Q: What are the two sequences?

A: The target is the transmembrane region-containing OmpA domain protein of Ferrimonas balearica, or possibly one domain of it: MRTLFAITLLVFTASTQASWLEGKMMGVHVGQISYDTDGLYDDYRFDDRASSWGLYTAAPVNDWLDLEVHYNYLGGYEIKDSVFHYWKDRFHSLTTTARFHTHLTPQWSIYARAGFGVVLLDQQAIIWEGGSRLDTASGGGDIHLGAGLAWQFHSKLALTLDYQLHSFLMESGYSDYLQTLSGFNAGLRYTF

The starting binder is an 86-residue miniprotein: DDEEAKKILKLFIIMAKIYLEAFEKFLEESKDDDDDDDKKKLFKIMIEQFFDAYFIIIIIFGGDDDEEVKEAKELYKKFLELVEKR

Backbone model:
């Protein structure tokens, strides 16, 4: 499998040839997220903003509702708290979302999104006992909210700006935990 | 590269299993009920939108003979069988 750019190009190319996509939408976005834990007590780290990006497809239901499928890469953050511990987390999310929108003008609209799905977490830990690396994966549920605006500057193209929030209901060996991420996205949407 | 792409495939497989179970239950319950056209339409569009995206993923990974790719194709066949039942 190649880079994510290759996947995006392949999807775009195949989609422009298919009449079954007429009226549907696809988009990409990039952004920055902030990690916020509702941790109760003394955490010795922290951090960072991280880059995010995503791809989505959408189908209109009516004049004010779209249904969307989003893949999101929701950043990686690092935790360094000792010479023996180094952690890096990366979140991958797939959600189904409802997008509620209304037009202020023919070119400008505002919208809100709500959705749910699954998340996978890749953890990479470096233990300085000989420099070994451990890679682990875990998963959970994802609850997604967002709000933003769109500028349809062309009959088939829109620019979007929104604020997204993800609450991951992660499963661990001892207990489940909540991880919240939020941030801004800028994106481009194509209508077939 | 390959590992990141497999995460995408794994996510789609997980969601496909959830949606297929929900779709089977929906088909059983809606055989006797014609009054819920708006809810029925919305659910169908949601399922179809997901499996349209899922089909694209199968095309992207279709040259691999990986066990996950075989599972993904099997789930899509099950979706098509459920759709044809209607």
């Amino acid at each position: 499998m190649r880079t994510l750019f290759a996947i995006t190009l392949l999807v775009f190319t195949a989609s422009t040839q298919a009449s079954w996509l007429e009226g549907k939408m696809m988009g990409v976005h990039v952004g920055q997220i902030s990690y916020d834990t509702d941790g109760l007590y003394d955490d010795y780290r922290f951090d960072d903003r991280a880059s995010s990006w995503g791809l989505y497809t959408a189908a209109p239901v009516n004049d004010w509702l779209d249904l969307e499928v989003h893949y999101n890469y929701l950043g990686g953050y690092e935790i360094k708290d000792s010479v023996f511990h180094y952690w890096k987390d990366r979140f991958h999310s797939l959600t189904t979302t409802a997008r509620f929108h209304t037009h202020l003008t023919p070119q400008w609209s505002i919208y809100a999104r709500a959705g749910f799905g699954v998340v996978l977490l890749d953890q990479q830990a470096i233990i300085w006992e000989g420099g070994s690396r451990l890679d682990t994966a875990s998963g959970g549920g994802d609850i997604h909210l967002g709000a933003g605006l769109a500028w349809q500057f062309h009959s088939k193209l829109a620019l979007t700006l929104d604020y997204q929030l993800h609450s991951f209901l992660m499963e661990s060996g001892y207990s489940d935990y909540l991880q919240t991420l939020s941030g801004f996205n800028a994106g481009l949407r194509y209508t077939f | 590269d390959d590992e990141e792409a497999k995460k995408i495939l794994k996510l789609f497989i997980i969601m496909a299993k959830i949606y297929l179970e929900a779709f089977e239950k929906f088909l059983e319950e809606s055989k006797d009920d014609d009054d819920d056209d708006d809810k029925k339409k919305l659910f169908k569009i949601m399922i179809e939108q997901f499996f349209d995206a899922y089909f694209i993923i199968i095309i992207i990974f279709g040259g691999d003979d990986d066990e996950e790719v075989k599972e993904a194709k099997e789930l899509y066949k099950k979706f098509l069988e459920l759709v044809e039942k209607r």

Q: Where does the binder sit?

A: Its first two helices lie across the target's strands. Helix 1 meets target Y71, H92, L94 and V118, while helix 2 covers target T57 to A59, L67 and V69 and reaches W20 and K24. All structures and binding outcomes here are computer predictions, not measurements. Each round mutates the best binder so far, called the template.

Q: The first round is Q49→L in helix 2. Q49 hydrogen-bonds to target T57 and rests against A58 and A59. Is the predicted effect on affinity enhancing, neutral or detrimental?

A: Strongly detrimental. The variant has no reliable modelled placement. Leucine lacks glutamine's hydrogen-bonding amide, which may matter here.

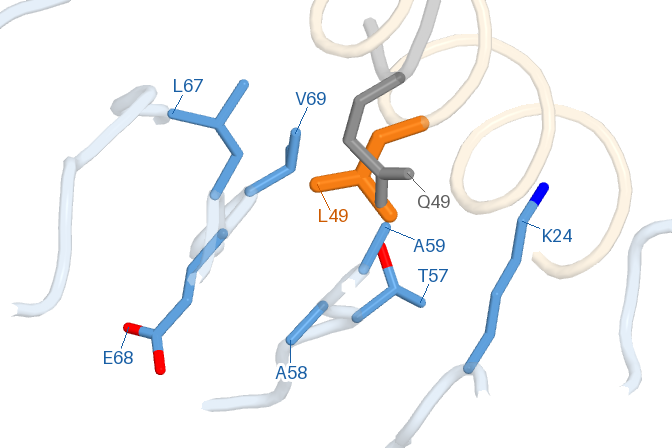
Q49→L near target T57, A58 and A59, with the old side chain gray, the new one orange and target residues blue. Here and below, any dashes link polar atoms that lie close in one sampled model; the description keeps to bonds found in a majority of the models.

Q: Next come E4→Q in helix 1 and I57→M in helix 2. E4 grazes target W53, Y73 and H92; I57 makes no lasting contact. Would this variant outcompete the template?

A: Yes, it is predicted to, and it becomes the template. Q4 lies against target W53 and hydrogen-bonds to Y71, while M57 stays unengaged. A neutral amide may suit this aromatic patch better than a charge, though neither mutation is tested alone.

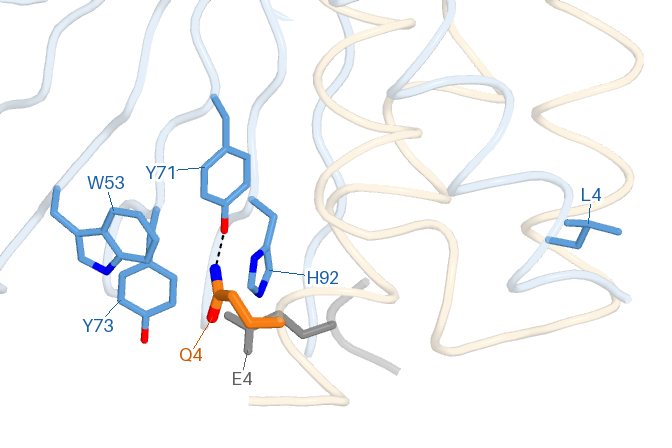
E4→Q near target W53, Y71, Y73 and H92.

Q: Helix 2's F55 only brushes target W20, and helix 3's K73 has no stable contact. With F55→W and K73→I, is modelled binding tightened or loosened?

A: Greatly loosened. W55 meets target L4, I7 and T8, hydrogen-bonding to T8, and I73 skims L4 and I7. These added contacts do not explain the loss.

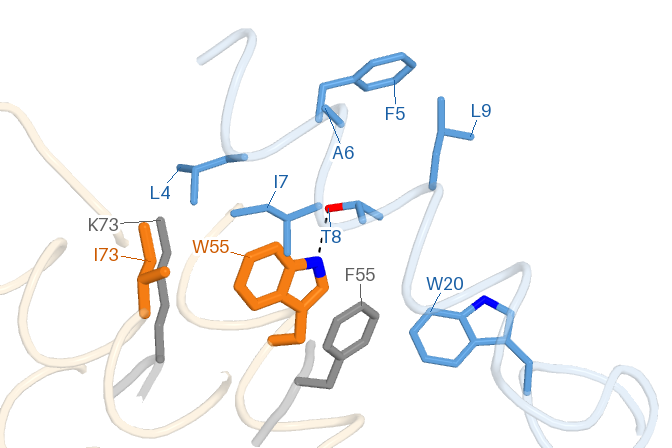
F55→W and K73→I near target L4, I7, T8 and W20.

Q: In helix 2, D52 touches target W20 and forms a salt bridge with K24, while I59 is unengaged. Claim: D52→F with I59→Y makes a better binder. Agree or disagree?

A: Disagree; it is predicted to bind far worse. F52 contacts target Q17, W20 and L21, and Y59 reaches L10. The extra packing probably cannot replace the charge pair with K24, although Y59 may share the blame.

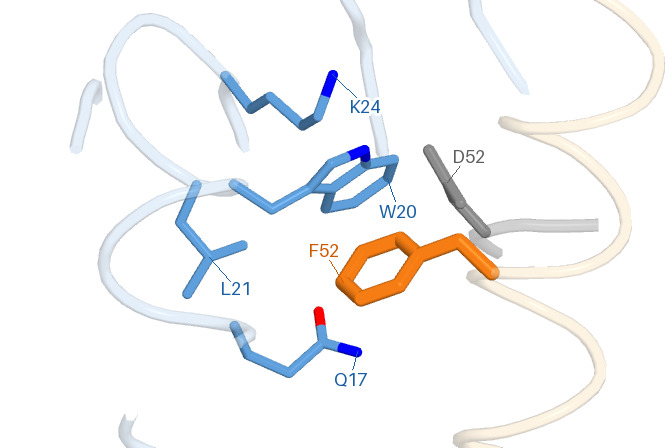
D52→F near target Q17, W20, L21 and K24.

Q: Q49→L returns on the current template, where Q49 still bonds to target T57 beside A58 and A59. How is its predicted effect classified?

A: Detrimental. L49 fits against target T57 to A59 and L67 to V69 but loses the hydrogen bond, suggesting that this spot values a polar group over added hydrophobic contact.

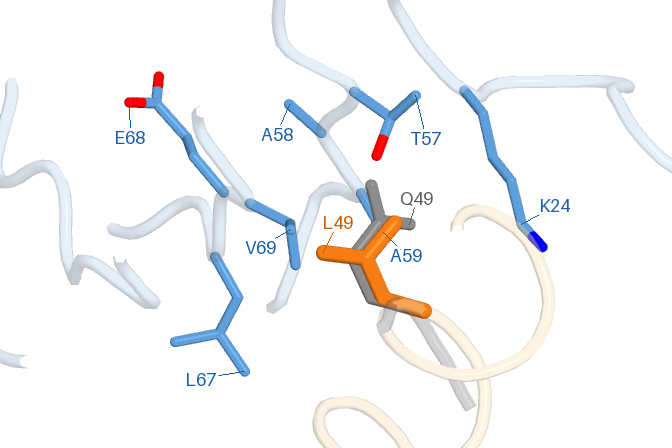
Q49→L near target T57 to A59 and L67 to V69.

Q: Helix 1's K7 leans on target H92 and pairs with D122. Would K7→G outcompete the template?

A: No, it is expected to lose heavily. G7 hardly reaches target H92 and L120. The salt bridge is gone, and glycine's flexibility may also weaken the helix.

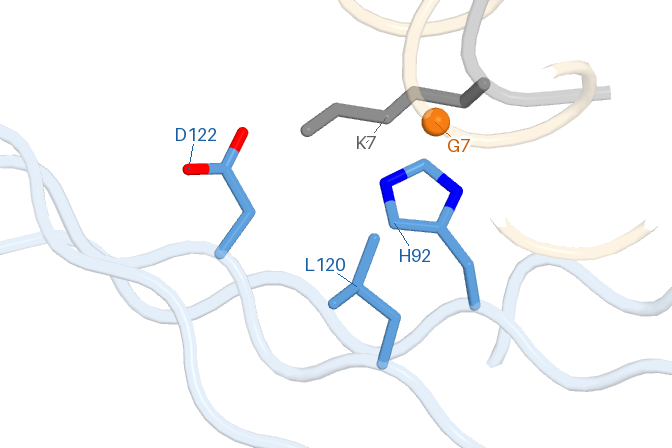
K7→G near target H92, L120 and D122.

Q: Helix 2's M46 contacts target T96, and D66, in a loop, holds no contact. Do M46→W and D66→Q tighten or loosen binding?

A: They loosen it sharply in the prediction, leaving no dependable pose. Tryptophan may be too bulky beside target T96, but its effect cannot be separated from the loop mutation.

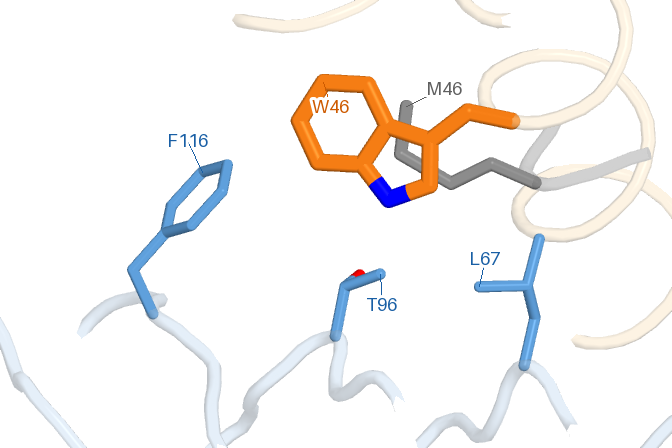
M46→W near target L67, T96 and F116.

Q: Q49→L with D52→V replaces the partners of target T57 to A59, and of W20 and K24. Claim: this variant binds better. Agree?

A: Disagree; predicted binding is much weaker. The binder shifts, and helix 1 loses contacts with target Y71, H92 and L120. L49 packs widely, with a backbone hydrogen bond to target T57, and V52 meets W20 and L21. Binder E48 takes over the K24 salt bridge, but that seemingly cannot offset losing two polar side chains.

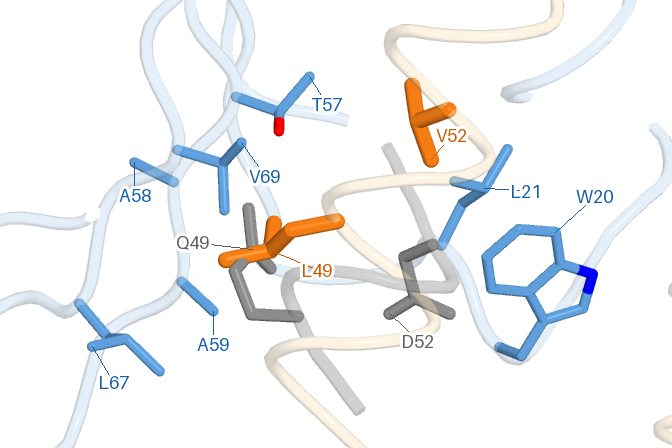
Q49→L and D52→V near target W20, L21, T57 and V69.

Q: Now Q49→D comes with I56→F, both in helix 2. Q49 holds target T57 to A59, and I56 touches W20 and M26. Enhancing, neutral or detrimental?

A: Detrimental, as modelled. D49 keeps only target A59, and F56 only M26. Aspartate is shorter than glutamine and charged, so polarity alone may not suffice, though F56 could also contribute.

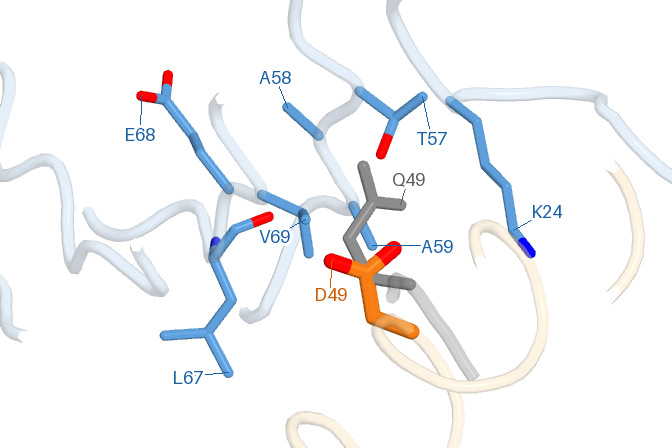
Q49→D near target T57, A58 and A59.

Q: Helix 2's F50 sits against target V69. Would F50→Y beat the template?

A: No, it is predicted to fall far behind. Y50 still touches target V69, so the contacts reveal little. The added hydroxyl may be costly to bury on this hydrophobic surface.

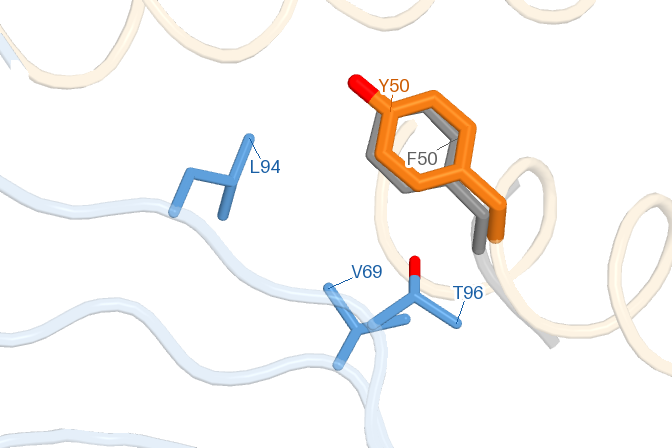
F50→Y near target V69, L94 and T96.

Q: Helix 1's L11 nestles among target Y71, H92 to L94 and V118 to L120, while M46 touches T96. With L11→M and M46→Q, is binding tighter or looser?

A: Much looser, by the prediction. The binder moves, M11 retains only target Y71 and L94, and Q46 stays on T96. Branched leucine may fit this pose better than methionine, but the more polar residue 46 could matter too.

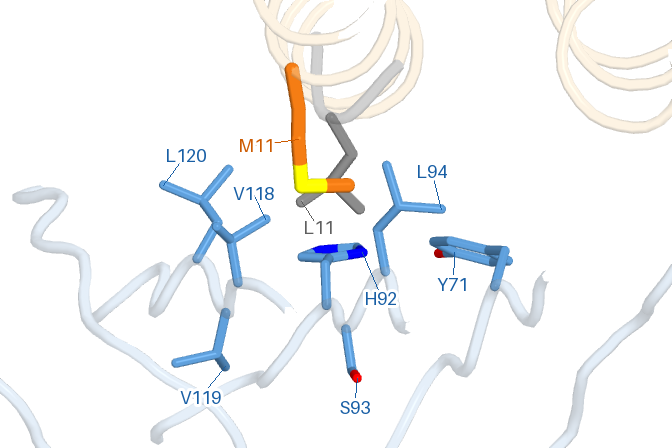
L11→M near target Y71, H92, L94, V118 and L120.

Q: Helix 2's A53 touches only target V69. Claim: A53→L makes a better binder. Agree or disagree?

A: Agree; it is predicted to bind far better and becomes the template. L53 spans target L55, Y56, T57, V69 and H70, probably filling space that alanine leaves empty. The pose shifts: helix 1 gives up some contacts with target Y71, H92 and L120, while binder E3 pairs with target R133 and binder Q4 engages target R90 and H92.

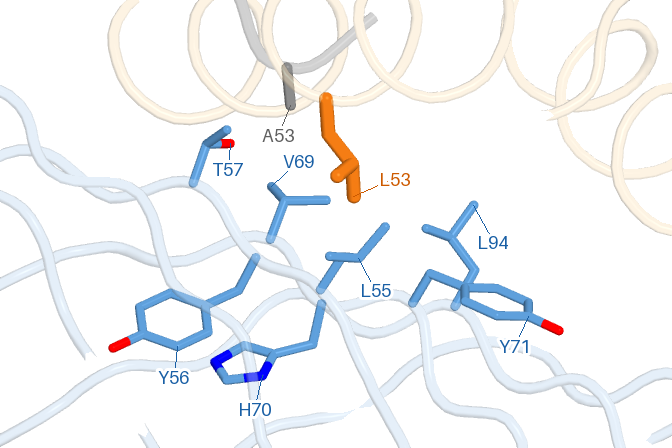
A53→L near target L55, Y56, T57, V69 and H70.

Q: In helix 2, L42 contacts target V61, and F50 now covers V69 and L94. What is the predicted effect of L42→Y with F50→P?

A: Severely detrimental, with no trustworthy pose. Proline removes the aromatic ring and tends to break helices, making it the likelier cause, though Y42 is not tested separately.

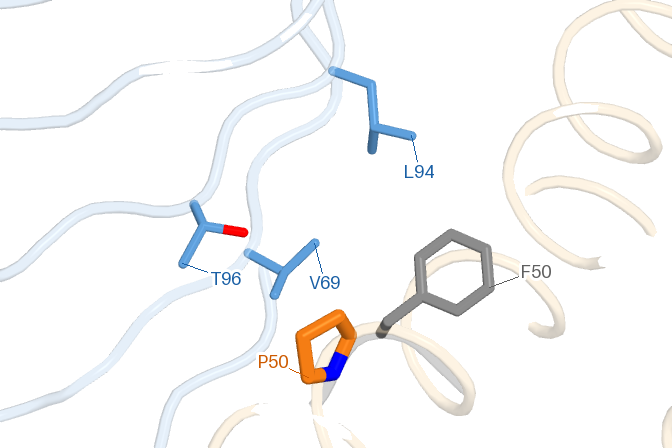
F50→P, overlaid on the template's pose, near target V69, L94 and T96.

Q: In helix 1, E3 pairs with target R133 but lies near the like-charged D135, and M15 touches L94. Would E3→W with M15→L outcompete the template?

A: No, it is expected to lose. L15 keeps target L94, whereas W3 finds no lasting partner. The missing salt bridge is a plausible cause.

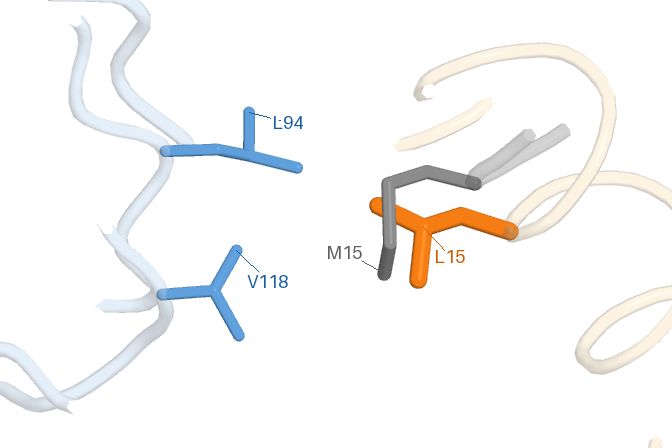
M15→L near target L94 and V118.

Q: Helix 2's E48 rests on target W20 and pairs with K24. Does E48→V tighten or loosen modelled binding?

A: It loosens it. V48 scarcely reaches target K24, and binder D52 loses its hydrogen bond to target W20, while binder F79 and V83 lose their packing there. The glutamate seems to help organize this whole patch.

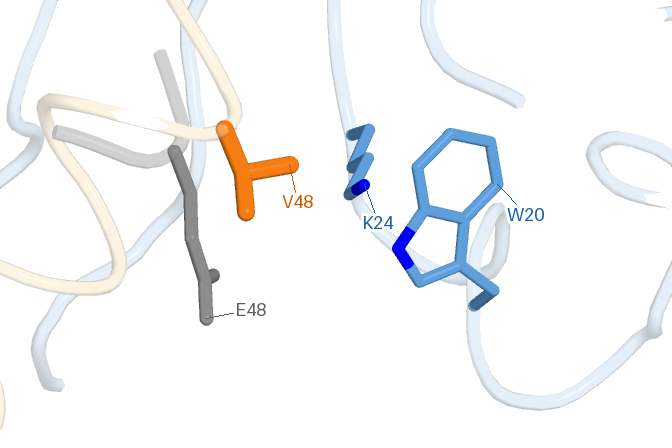
E48→V near target W20 and K24.

Q: L53 spans target L55 to T57, V69 and H70, and helix 3's F79 touches W20. Claim: L53→E with F79→L binds better. Agree?

A: Disagree; it is predicted to be far worse, and no convincing pose emerges. Burying a charge in leucine's largely nonpolar niche is probably costly, and losing the F79 ring may add to that.

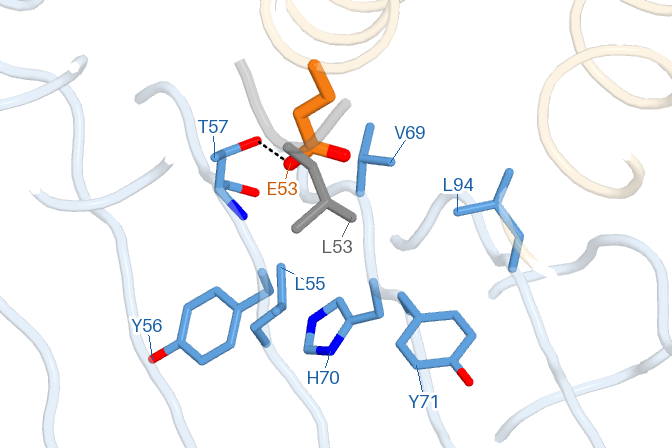
L53→E near target L55, T57, V69 and H70.

Q: Helix 1's I8 contacts target Y71 and H92, and helix 2's F61 contacts target W53. Are I8→R and F61→Y together enhancing, neutral or detrimental?

A: Enhancing, in the prediction, so both are kept. R8 lies against target W53 and Y71, Y61 just grazes target R2, and binder L11 gains target H92. Arginine's flat, charged tip can stack on aromatic rings, which may help, but the credit belongs to the pair.

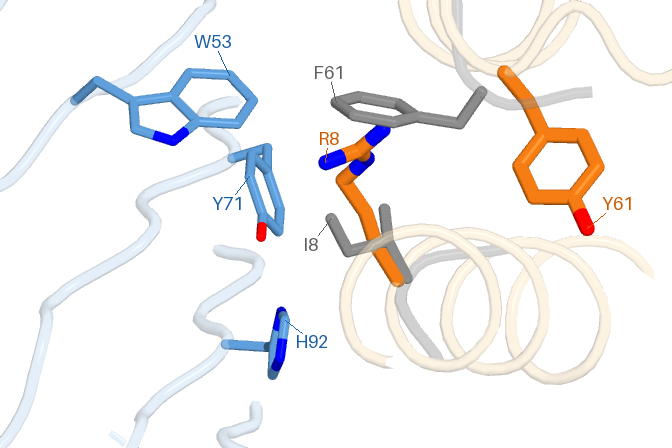
I8→R and F61→Y near target W53, Y71 and H92.

Q: Which design is best overall?

A: This last one, carrying E4→Q, I8→R, A53→L, I57→M and F61→Y. It has a confidently modelled interface and is predicted to bind far better than the start: DDEQAKKRLKLFIIMAKIYLEAFEKFLEESKDDDDDDDKKKLFKIMIEQFFDLYFIMIIIYGGDDDEEVKEAKELYKKFLELVEKR

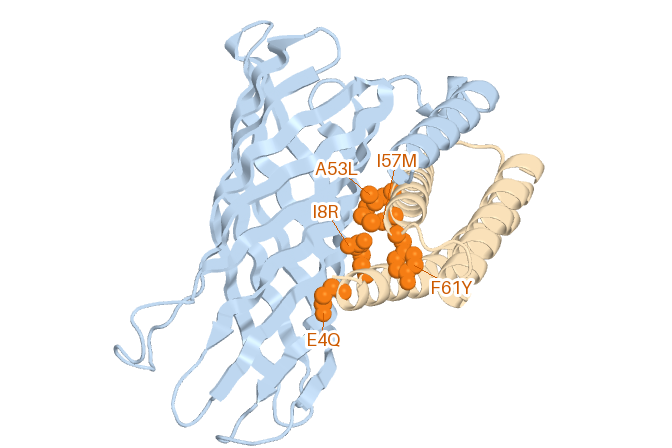
The final complex, with the target pale blue, the binder pale orange and the mutated side chains as orange spheres.

Q: What does this target want from a binder?

A: The predictions favor a hydrophobic center, with binder L53 against target L55 and V69, and binder F50 over target V69 and L94. Beside it, they favor glutamine at 49, hydrogen-bonding along the target's T57 strand. Around the center they favor complementary charges: binder K7 for target D122, and binder E48 and probably D52 for target K24.

Support for binder E3, Q4, R8, L11 and M46 is less certain, since it comes from paired mutations. The predictions argue against glycine at 7, a hydroxyl or proline at 50, a charge at 53, and trading the polar anchors for hydrophobic side chains, even when that adds contacts.